# Reading a two-helix binder against the Fe2+/Zn2+ uptake regulation protein

Target, Fe2+/Zn2+ uptake regulation protein (Bacillota): MRPSSYNTKQGEAVLSYIASLQGKHVTVEQIAAHFEKEEINIGVTTIYRHLDKLVAGGEVRKYIIDGVAGACYQYAADEPEPDRDHFHLKCESCGQLYHLQCDMLDELARHVAQEHDFQINPMKTVFYGKCEACLHND

Starting binder, 72 residues: SERELEREMRELARLIRYFIRDARYMLDQMEYEIEEGGDPEELEDIMEDLQDDYEYLLEKIEEFIERLREGQ

Co-folded model of the target and the binder:
């Protein structure tokens, strides 16, 4: 019989942080950095373990993006229609990932397919640039 | 595909690297607890984390070995 209230509190802390991000994507490293700043002692391996459980339970979604180290994660309730293709934006200054659904990007992808005979894979497409906060820190 | 297998291998290597770092930190915590008169409950929590993280790593290694065998 294994006491598990310690593990349950760790998993709840990971989920609570991800849920607080209002749909933003987060990496394991960003989660670890958050807990380090909060002086909560959770190892990176432990975070991976809890994320796998949360993904299996359907509370968190995992995305793999080419060119981005590791995976990113999102609170599942903030994306109720997970089958819709999504593009990603990455800030080169702070590293924040953004999840973007945009009719103009859908139109761009259709245009490229029709006029240039090339089918863009949105799940593997990342636009690099600077977020609003980083642009104003110049 | 071979690109997916390579990515999976790099992810496993990253996990192993983090486990080594985390285990070293847990060792430091164990030594601190012993020197400060040791709270048995705190030591049990540290050891449980180490055990759980080790079992998790073994599962990921086993999954990767199985993937290699299926690709032959």
């Amino acid at each position: 019989m294994r006491p598990s209230s310690y593990n349950t509190k760790q998993g709840e802390a990971v989920l609570s942080y991800i849920a607080s991000l209002q749909g933003k994507h987060v990496t394991v490293e960003q989660i670890a950095a958050h807990f380090e700043k909060e002086e909560i002692n959770i190892g990176v391996t432990t975070i991976y373990r809890h994320l796998d459980k949360l993904v299996a339970g359907g509370e968190v979604r995992k995305y793999i993006i080419d060119g981005v180290a590791g995976a990113c994660y999102q609170y599942a309730a903030d994306e109720p229609e997970p089958d819709r293709d999504h593009f990603h934006l990455k800030c080169e200054s702070c590293g924040q990932l953004y999840h973007l659904q945009c009719d103009m990007l859908d139109e761009l992808a259709r245009h490229v397919a029709q006029e240039h005979d090339f089918q863009i894979n949105p799940m593997k497409t990342v636009f690099y640039g600077k977020c609003e906060a980083c642009l104003h820190n110049d | 595909s071979e690109r997916e297998l390579e990515r999976e291998m790099r992810e496993l290597a990253r996990l192993i690297r983090y486990f080594i770092r985390d285990a070293r930190y847990m060792l430091d915590q164990m030594e601190y607890e012993i020197e400060e008169g040791g709270d048995p409950e705190e030591l049990e929590d540290i050891m449980e984390d180490l055990q759980d993280d080790y079992e998790y790593l073994l599962e990921k290694i086993e999954e990767f070995i199985e993937r290699l065998r299926e690709g032959q």

Every structure and every effect on binding described here was computed with a structure prediction model, not measured in a laboratory.

## The first helix near T45 and G70

Trial 1 made two mutations to the starting design, E11S and F19L. The binder bearing them was predicted to underperform the best design so far by a wide margin, so the starting design stayed in place. Both residues sit on the binder's first helix. Before the change, the side chain of E11 hydrogen-bonded to the backbone of the target's G70, while F19 used its own backbone to hydrogen-bond to the target's T45. Afterward, neither S11 nor L19 could be placed with confidence. Serine is shorter than glutamate and carries no charge, which may have cost the hold on G70, but the trial cannot say which mutation did the harm.

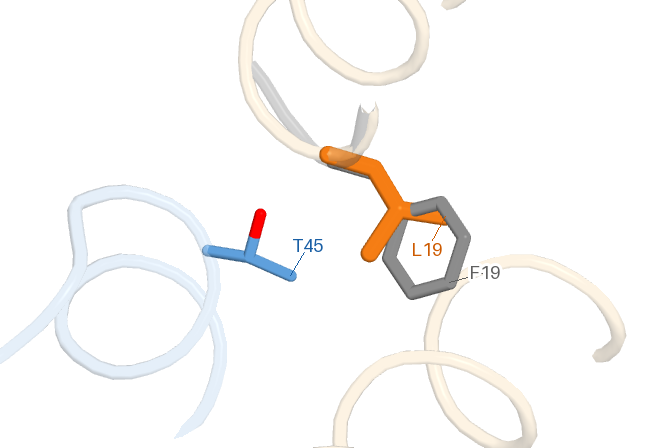
Close-up of F19L, laid onto the earlier design's pose near the target's T45, with the old side chain in gray, the new one in orange and the target's residue in blue. The close-ups each come from a single predicted structure, whose polar contacts are dashed; only those that persist from model to model count as bonds in the text.

## The second helix along the target's N-terminal segment

Trial 2 changed one residue on the binder's second helix, D45N. Applied to this binder, the mutation was predicted to be beneficial for binding the target, and it was carried forward. D45 had rested against the target's Y6, and N45 did the same. Elsewhere, the binder's E48 picked up a hydrogen bond to the target's S4 and D53 began packing on T46, while Y25 lost its contact with N41. One plausible reason for the gain is that a neutral amide sits against an aromatic ring more comfortably than a charged carboxylate does.

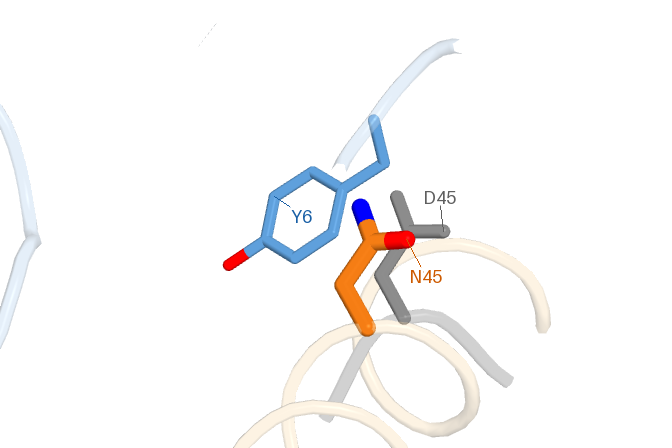
Close-up of D45N beside the target's Y6.

Trial 3 moved further along the same helix with D49T and D52L. On the matter of this pair, predicted binding improved, and both mutations were kept. D49 had packed on the target's Y6 and hydrogen-bonded to Y6 and Q10; T49 was left with only marginal proximity to that area. D52 had formed a salt bridge with the target's R49, whereas L52 packed on N7 and R49. The binder's R7 also gained packing on G67 and V68, and Y25 regained N41. Leucine may have helped by packing without having to bury a charge, though the two mutations were never tested apart.

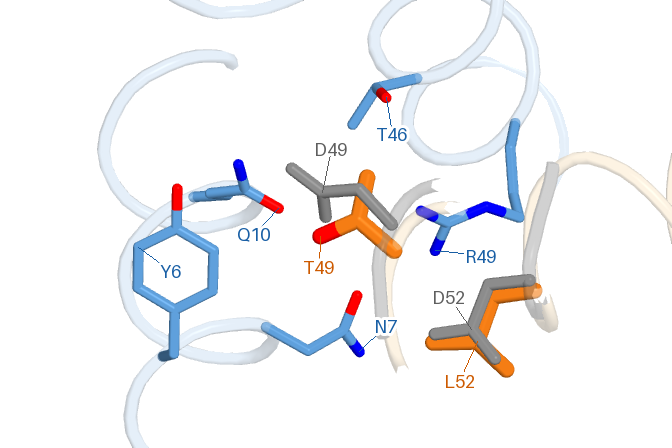
Close-up of D49T and D52L with the target's Y6, N7, Q10, T46 and R49.

Trial 4 shortened an acid on the second helix, E48D. In the model, this mutation may render the binder about as potent at binding the target as the best design so far, which was left unchanged. E48 had hydrogen-bonded to the target's S4; D48 instead formed a salt bridge with R2. The binder's R7 lost its packing on G67 and V68. The likely reason for so little change is that aspartate keeps the negative charge and found another polar partner close by.

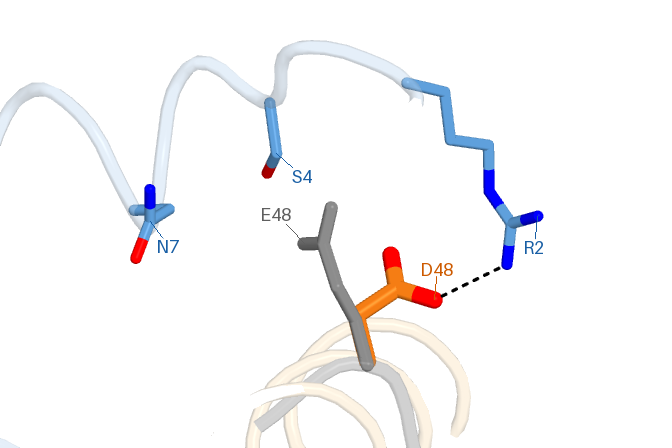
Close-up of E48D with the target's R2, S4 and N7.

## From the G43–T45 stretch to R49 and E29

Trial 5 replaced a single acid on the first helix, D22V. The binder bearing it was predicted to underperform the best design so far by a wide margin, and the mutation was dropped. D22 had packed on the target's G43, and its side chain had hydrogen-bonded to the backbone of V44 and T45 and to the T45 side chain. V22 kept no lasting contact with the target. Other contacts went too: the binder's E11 let go of the G70 backbone, and Y18 lost its hydrogen bond to E29 and its packing on Y48. The simplest inference is that valine's nonpolar side chain cannot supply the hydrogen bonds that D22 made.

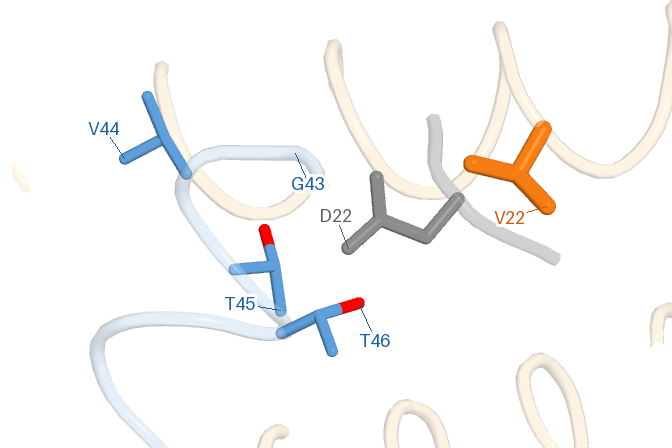
Close-up of D22V with the target's G43, V44, T45 and T46.

Trial 6 combined E4Y, on the first helix, with D53N, on the second. Applied to this binder, the pair was predicted to be roughly neutral for binding the target, and the best design so far stood. Position 4 had no lasting contact with the target before or after. D53 had packed on the target's T45 and T46, hydrogen-bonded to T46 and formed a salt bridge with R49. N53 gave up the charge but still packed on T45 and hydrogen-bonded to both T46 and R49. The binder's R7 exchanged its packing on G67 and V68 for hydrogen bonds to the backbone of V68 and G70. Asparagine's polarity may be enough to stand in for the acid here.

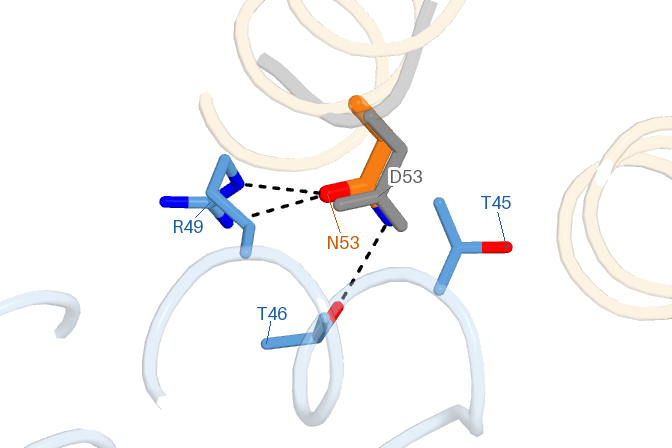
Close-up of D53N with the target's T45, T46 and R49.

Trial 7 made three mutations on the first helix: R10F, R14K and Y25Q. On the matter of this trio, predicted binding was about the same, and none was carried forward. R10 had only grazed the target's A69, and F10 found no lasting contact. R14 had formed a salt bridge with E29 and a hydrogen bond to Y48; K14 kept the first and lost the second. Q25 no longer packed on N41, and the binder's R7 again lost G67 and V68. Lysine's positive charge probably preserved the most useful part of what R14 was doing.

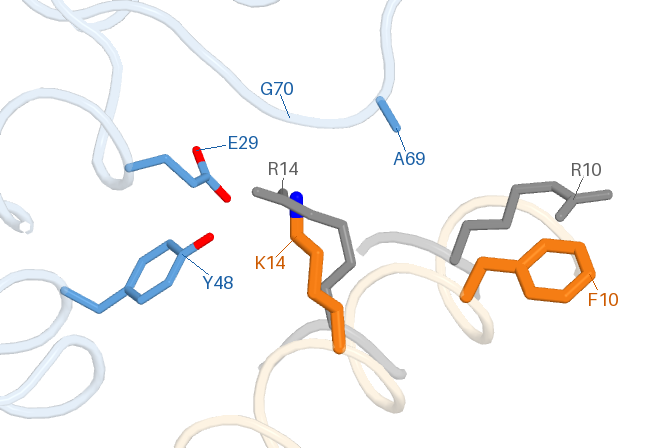
Close-up of R14K and R10F with the target's E29, Y48, A69 and G70.

Trial 8 paired R10G, on the first helix, with D53F, on the second. In the model, these mutations may render the binder far less potent at binding the target than the best design so far, which was retained. G10 touched nothing on the target. F53 still packed on the target's T45 and T46, but the hydrogen bond to T46 and the salt bridge with R49 were gone. The binder's F19 also lost its backbone hydrogen bond to T45, and N45 came away from Y6. Phenylalanine can offer neither a charge nor a hydrogen bond to replace those of D53, which may explain the drop, although a share due to R10G cannot be excluded.

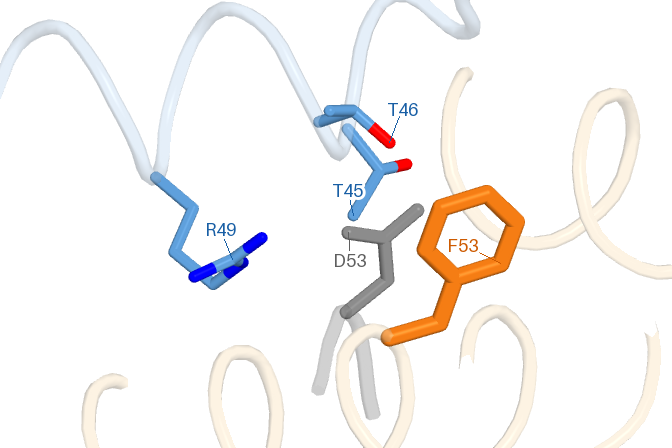
Close-up of D53F with the target's T45, T46 and R49.

## The N-terminal segment again, and D22 with L52

Trial 9 tested N45Q and E48H together on the second helix. The binder bearing both was predicted to perform much like the best design so far, and neither was adopted. Q45 packed on the target's Y6 just as N45 had. H48 lost the hydrogen bond that E48 had made to S4 and came only loosely near P3. Glutamine carries the same neutral amide as asparagine on a slightly longer chain, which may be why the contact with Y6 survived.

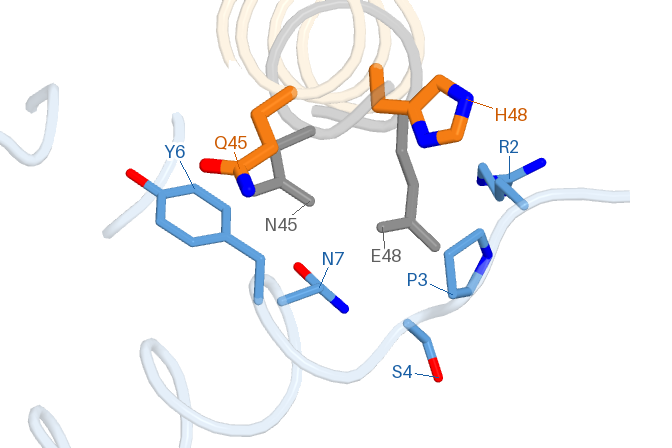
Close-up of E48H and N45Q with the target's R2, P3, S4, Y6 and N7.

Trial 10 joined D22N, on the first helix, to L52F, on the second. Applied to this binder, the pair was predicted to be detrimental to binding the target, and it was set aside. N22 still packed on the target's G43 and T45, but the hydrogen bonds D22 had made to T45 and to the backbone of V44 and T45 were missing. F52 kept the contacts of L52 with N7 and R49 and added M1, and the binder's E11 gained a hydrogen bond to Y48. Since the larger ring at position 52 added contact, the lost polar contacts at position 22 are the likelier cause, but the pair was not separated.

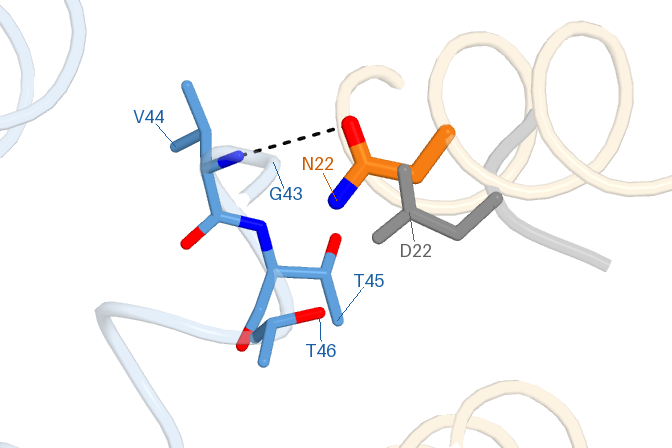
Close-up of D22N with the target's G43, V44, T45 and T46.

## Around Y48 and R49

Trial 11 made E4F and L15Q, both on the first helix. On the matter of these two, predicted binding was about the same, so the best design so far did not change. F4, like E4, had no lasting contact with the target. L15 had packed on the target's Y48, and Q15 did as well, while the binder's E11 gained a hydrogen bond to Y48. Glutamine is close to leucine in size, which may be why it could fill the same place.

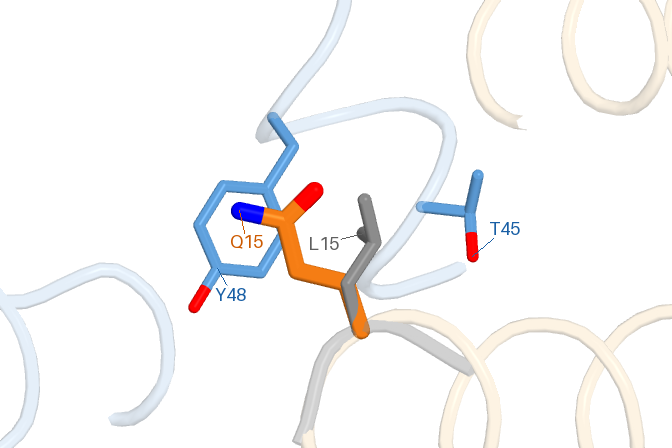
Close-up of L15Q with the target's T45 and Y48.

Trial 12 placed three mutations on the second helix: E48D, Y56F and L68V. In the model, they may render the binder about as potent at binding the target as the best design so far, and they were not kept. D48 made only slight contact with the target's S4. Y56 had packed on Y48, R49 and D52 and hydrogen-bonded to D52; F56 kept all the packing and lost the hydrogen bond. Position 68 touched nothing in either form, and the binder's Y25 lost N41. The aromatic ring shared by tyrosine and phenylalanine may account for the contacts that held at position 56.

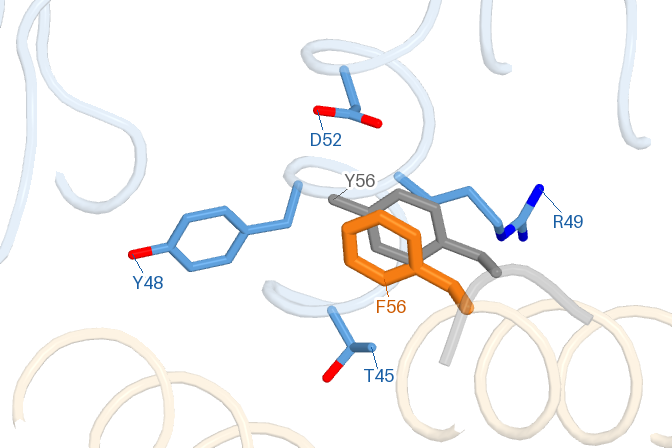
Close-up of Y56F with the target's T45, Y48, R49 and D52.

Trial 13 put a nonaromatic residue at the same position, Y56L. The binder bearing it was predicted to perform about as well as the best design so far, which remained in place. L56 packed on the target's Y48 and R49 but gave up both the packing on D52 and the hydrogen bond to it. Nearby, the binder's T49 gained packing on T46, while Y18 lost Y48 and L52 lost N7. Leucine is large and nonpolar, and that may be enough to cover Y48 without a ring.

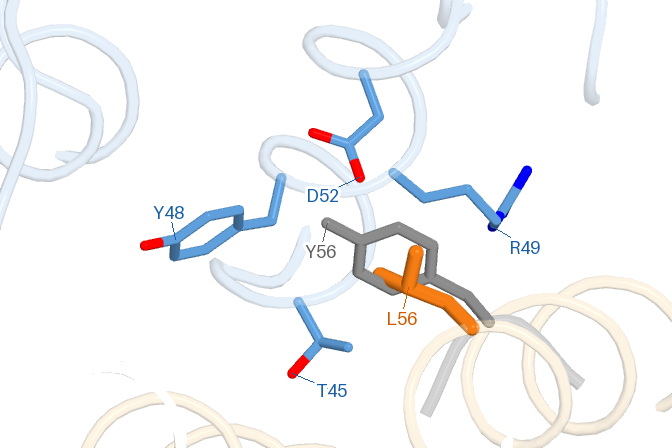
Close-up of Y56L with the target's T45, Y48, R49 and D52.

Trial 14 changed one residue on the second helix, D53P. Applied to this binder, the mutation was predicted to be strongly detrimental to binding the target, and it was rejected. P53 packed only on the target's T45; the packing on T46, the hydrogen bond to T46 and the salt bridge with R49 all disappeared. The binder's N45 also left Y6, while L15 gained packing on T45. Proline's side chain has no charge or polar group with which to hold T46 and R49, a probable cause of the loss.

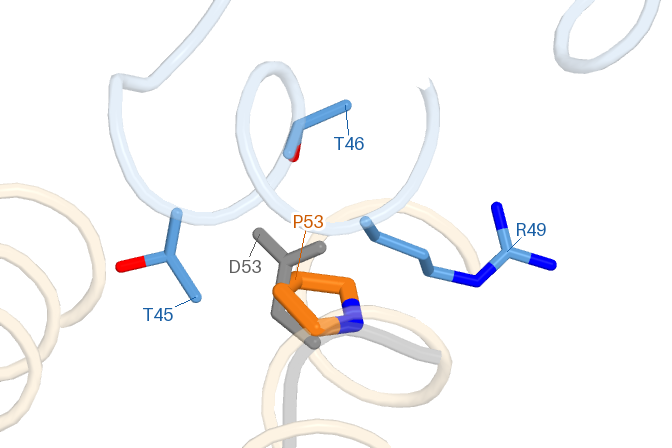
Close-up of D53P with the target's T45, T46 and R49.

Trial 15 made L68V alone, near the end of the second helix. On the matter of this mutation, predicted binding was essentially unaffected, and the best design so far was kept. Neither L68 nor V68 had a lasting contact with the target, so a small trim in nonpolar bulk there had little to disturb.

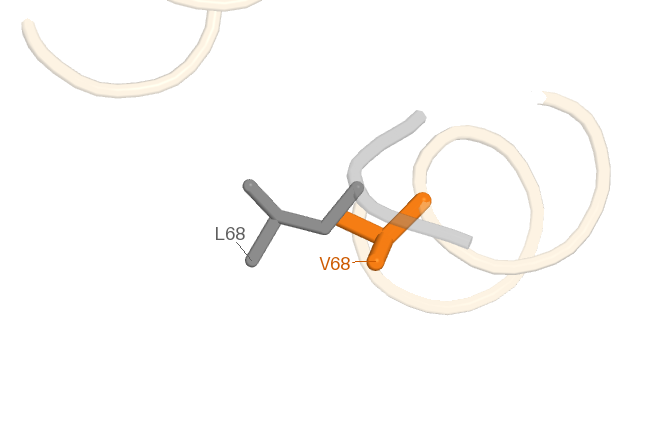
Close-up of L68V, with no target residue close enough to be drawn.

Trial 16 combined I46T, Y56F and E59R on the second helix. In the model, these mutations may render the binder more potent at binding the target than the best design so far, and all three were carried forward. F56 kept the packing of Y56 on the target's Y48, R49 and D52 without the hydrogen bond to D52. Positions 46 and 59 had no lasting contact with the target before or after. The contacts therefore do not explain the gain, and the trial does not show which mutation produced it.

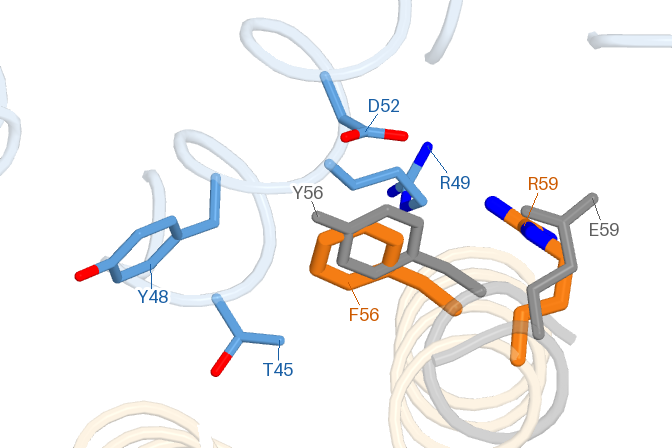
Close-up of Y56F and E59R with the target's T45, Y48, R49 and D52.

## The loop from I64 to G70

Trial 17 made R3E, E11D and R21Y on the first helix. The binder bearing all three was predicted to perform about as well as the best design so far, and none was adopted. R3 had brushed the target's D66 and G67, and R21 had brushed V44; E3 and Y21 kept no lasting contact. D11 still hydrogen-bonded to the backbone of G70 and added packing on A69, while the binder's Y18 lost its packing on E29. Aspartate has the same acidic group as glutamate, which may be why the link to G70 held.

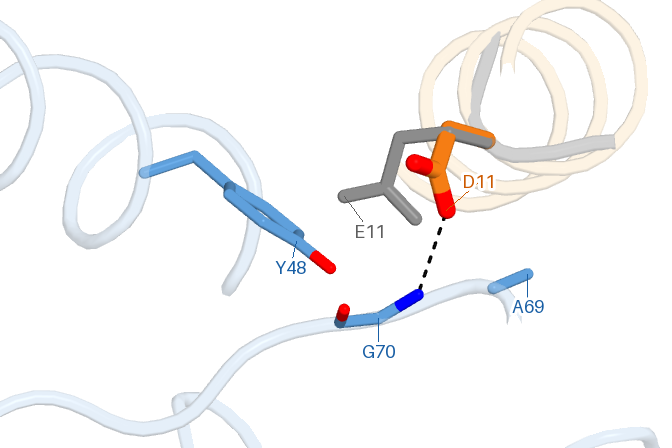
Close-up of E11D with the target's Y48, A69 and G70.

Trial 18 paired R7M, on the first helix, with F56D, on the second. Applied to this binder, the two were predicted to be detrimental to binding the target, and the best design so far was left as it was. M7 still packed on the target's G67 and V68 but lost I64. D56 kept only R49 of the contacts F56 had made and brought a negative charge close to the target's D52, while the binder's D22 gained packing on T45. Repulsion between those like charges may have contributed, though R7M could have played a part.

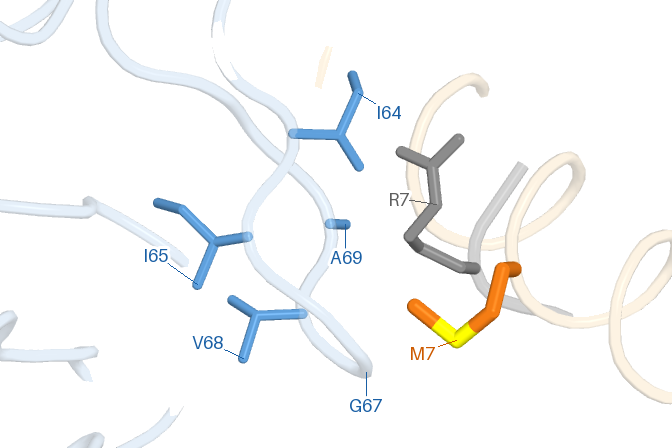
Close-up of R7M with the target's I64, I65, G67, V68 and A69.

## The final design

The best design overall was the one reached in trial 16. It carries D45N, I46T, D49T, D52L, Y56F and E59R, and was predicted to be far better than the starting design, with a confidently modelled interface.

Final binder: SERELEREMRELARLIRYFIRDARYMLDQMEYEIEEGGDPEELENTMETLQLDYEFLLRKIEEFIERLREGQ

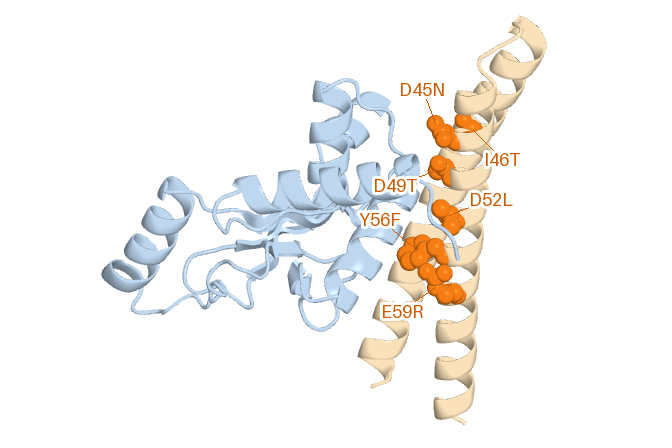
The whole final complex, with the target in pale blue, the binder in pale orange and the side chains that differ from the start as orange spheres.

## What this target wants from a binder

The predictions favor an acid at binder position 22, facing the target's G43–T45 stretch. Valine alone was costly there, and asparagine appeared in a losing pair. Position 53, facing T45, T46 and R49, calls for a polar side chain that can hydrogen-bond: aspartate served well, and asparagine was tolerated alongside E4Y. Proline failed by itself, and phenylalanine failed in company with R10G.

At position 11, an acid that reaches the backbone of G70 is the safer choice. Aspartate was tolerated within a group, while serine was part of a pair that fared badly.

Position 56 should cover the target's Y48 with nonpolar bulk. Tyrosine, phenylalanine and leucine were all workable, whereas aspartate, close to the target's D52, appeared in a losing pair. At position 15, leucine or glutamine can lie against Y48, and at position 14 a positive charge suits E29.

Along the target's N-terminal segment, a neutral amide at position 45 is favored against Y6. Threonine at 49 with leucine at 52 is favored as a pair, with the credit unassigned. Position 48 is forgiving. The benefit that came with I46T, Y56F and E59R is worth keeping but remains unexplained.

Above all, the predictions advise against removing the polar groups that hold T45, T46 and R49, and against placing a negative charge beside D52.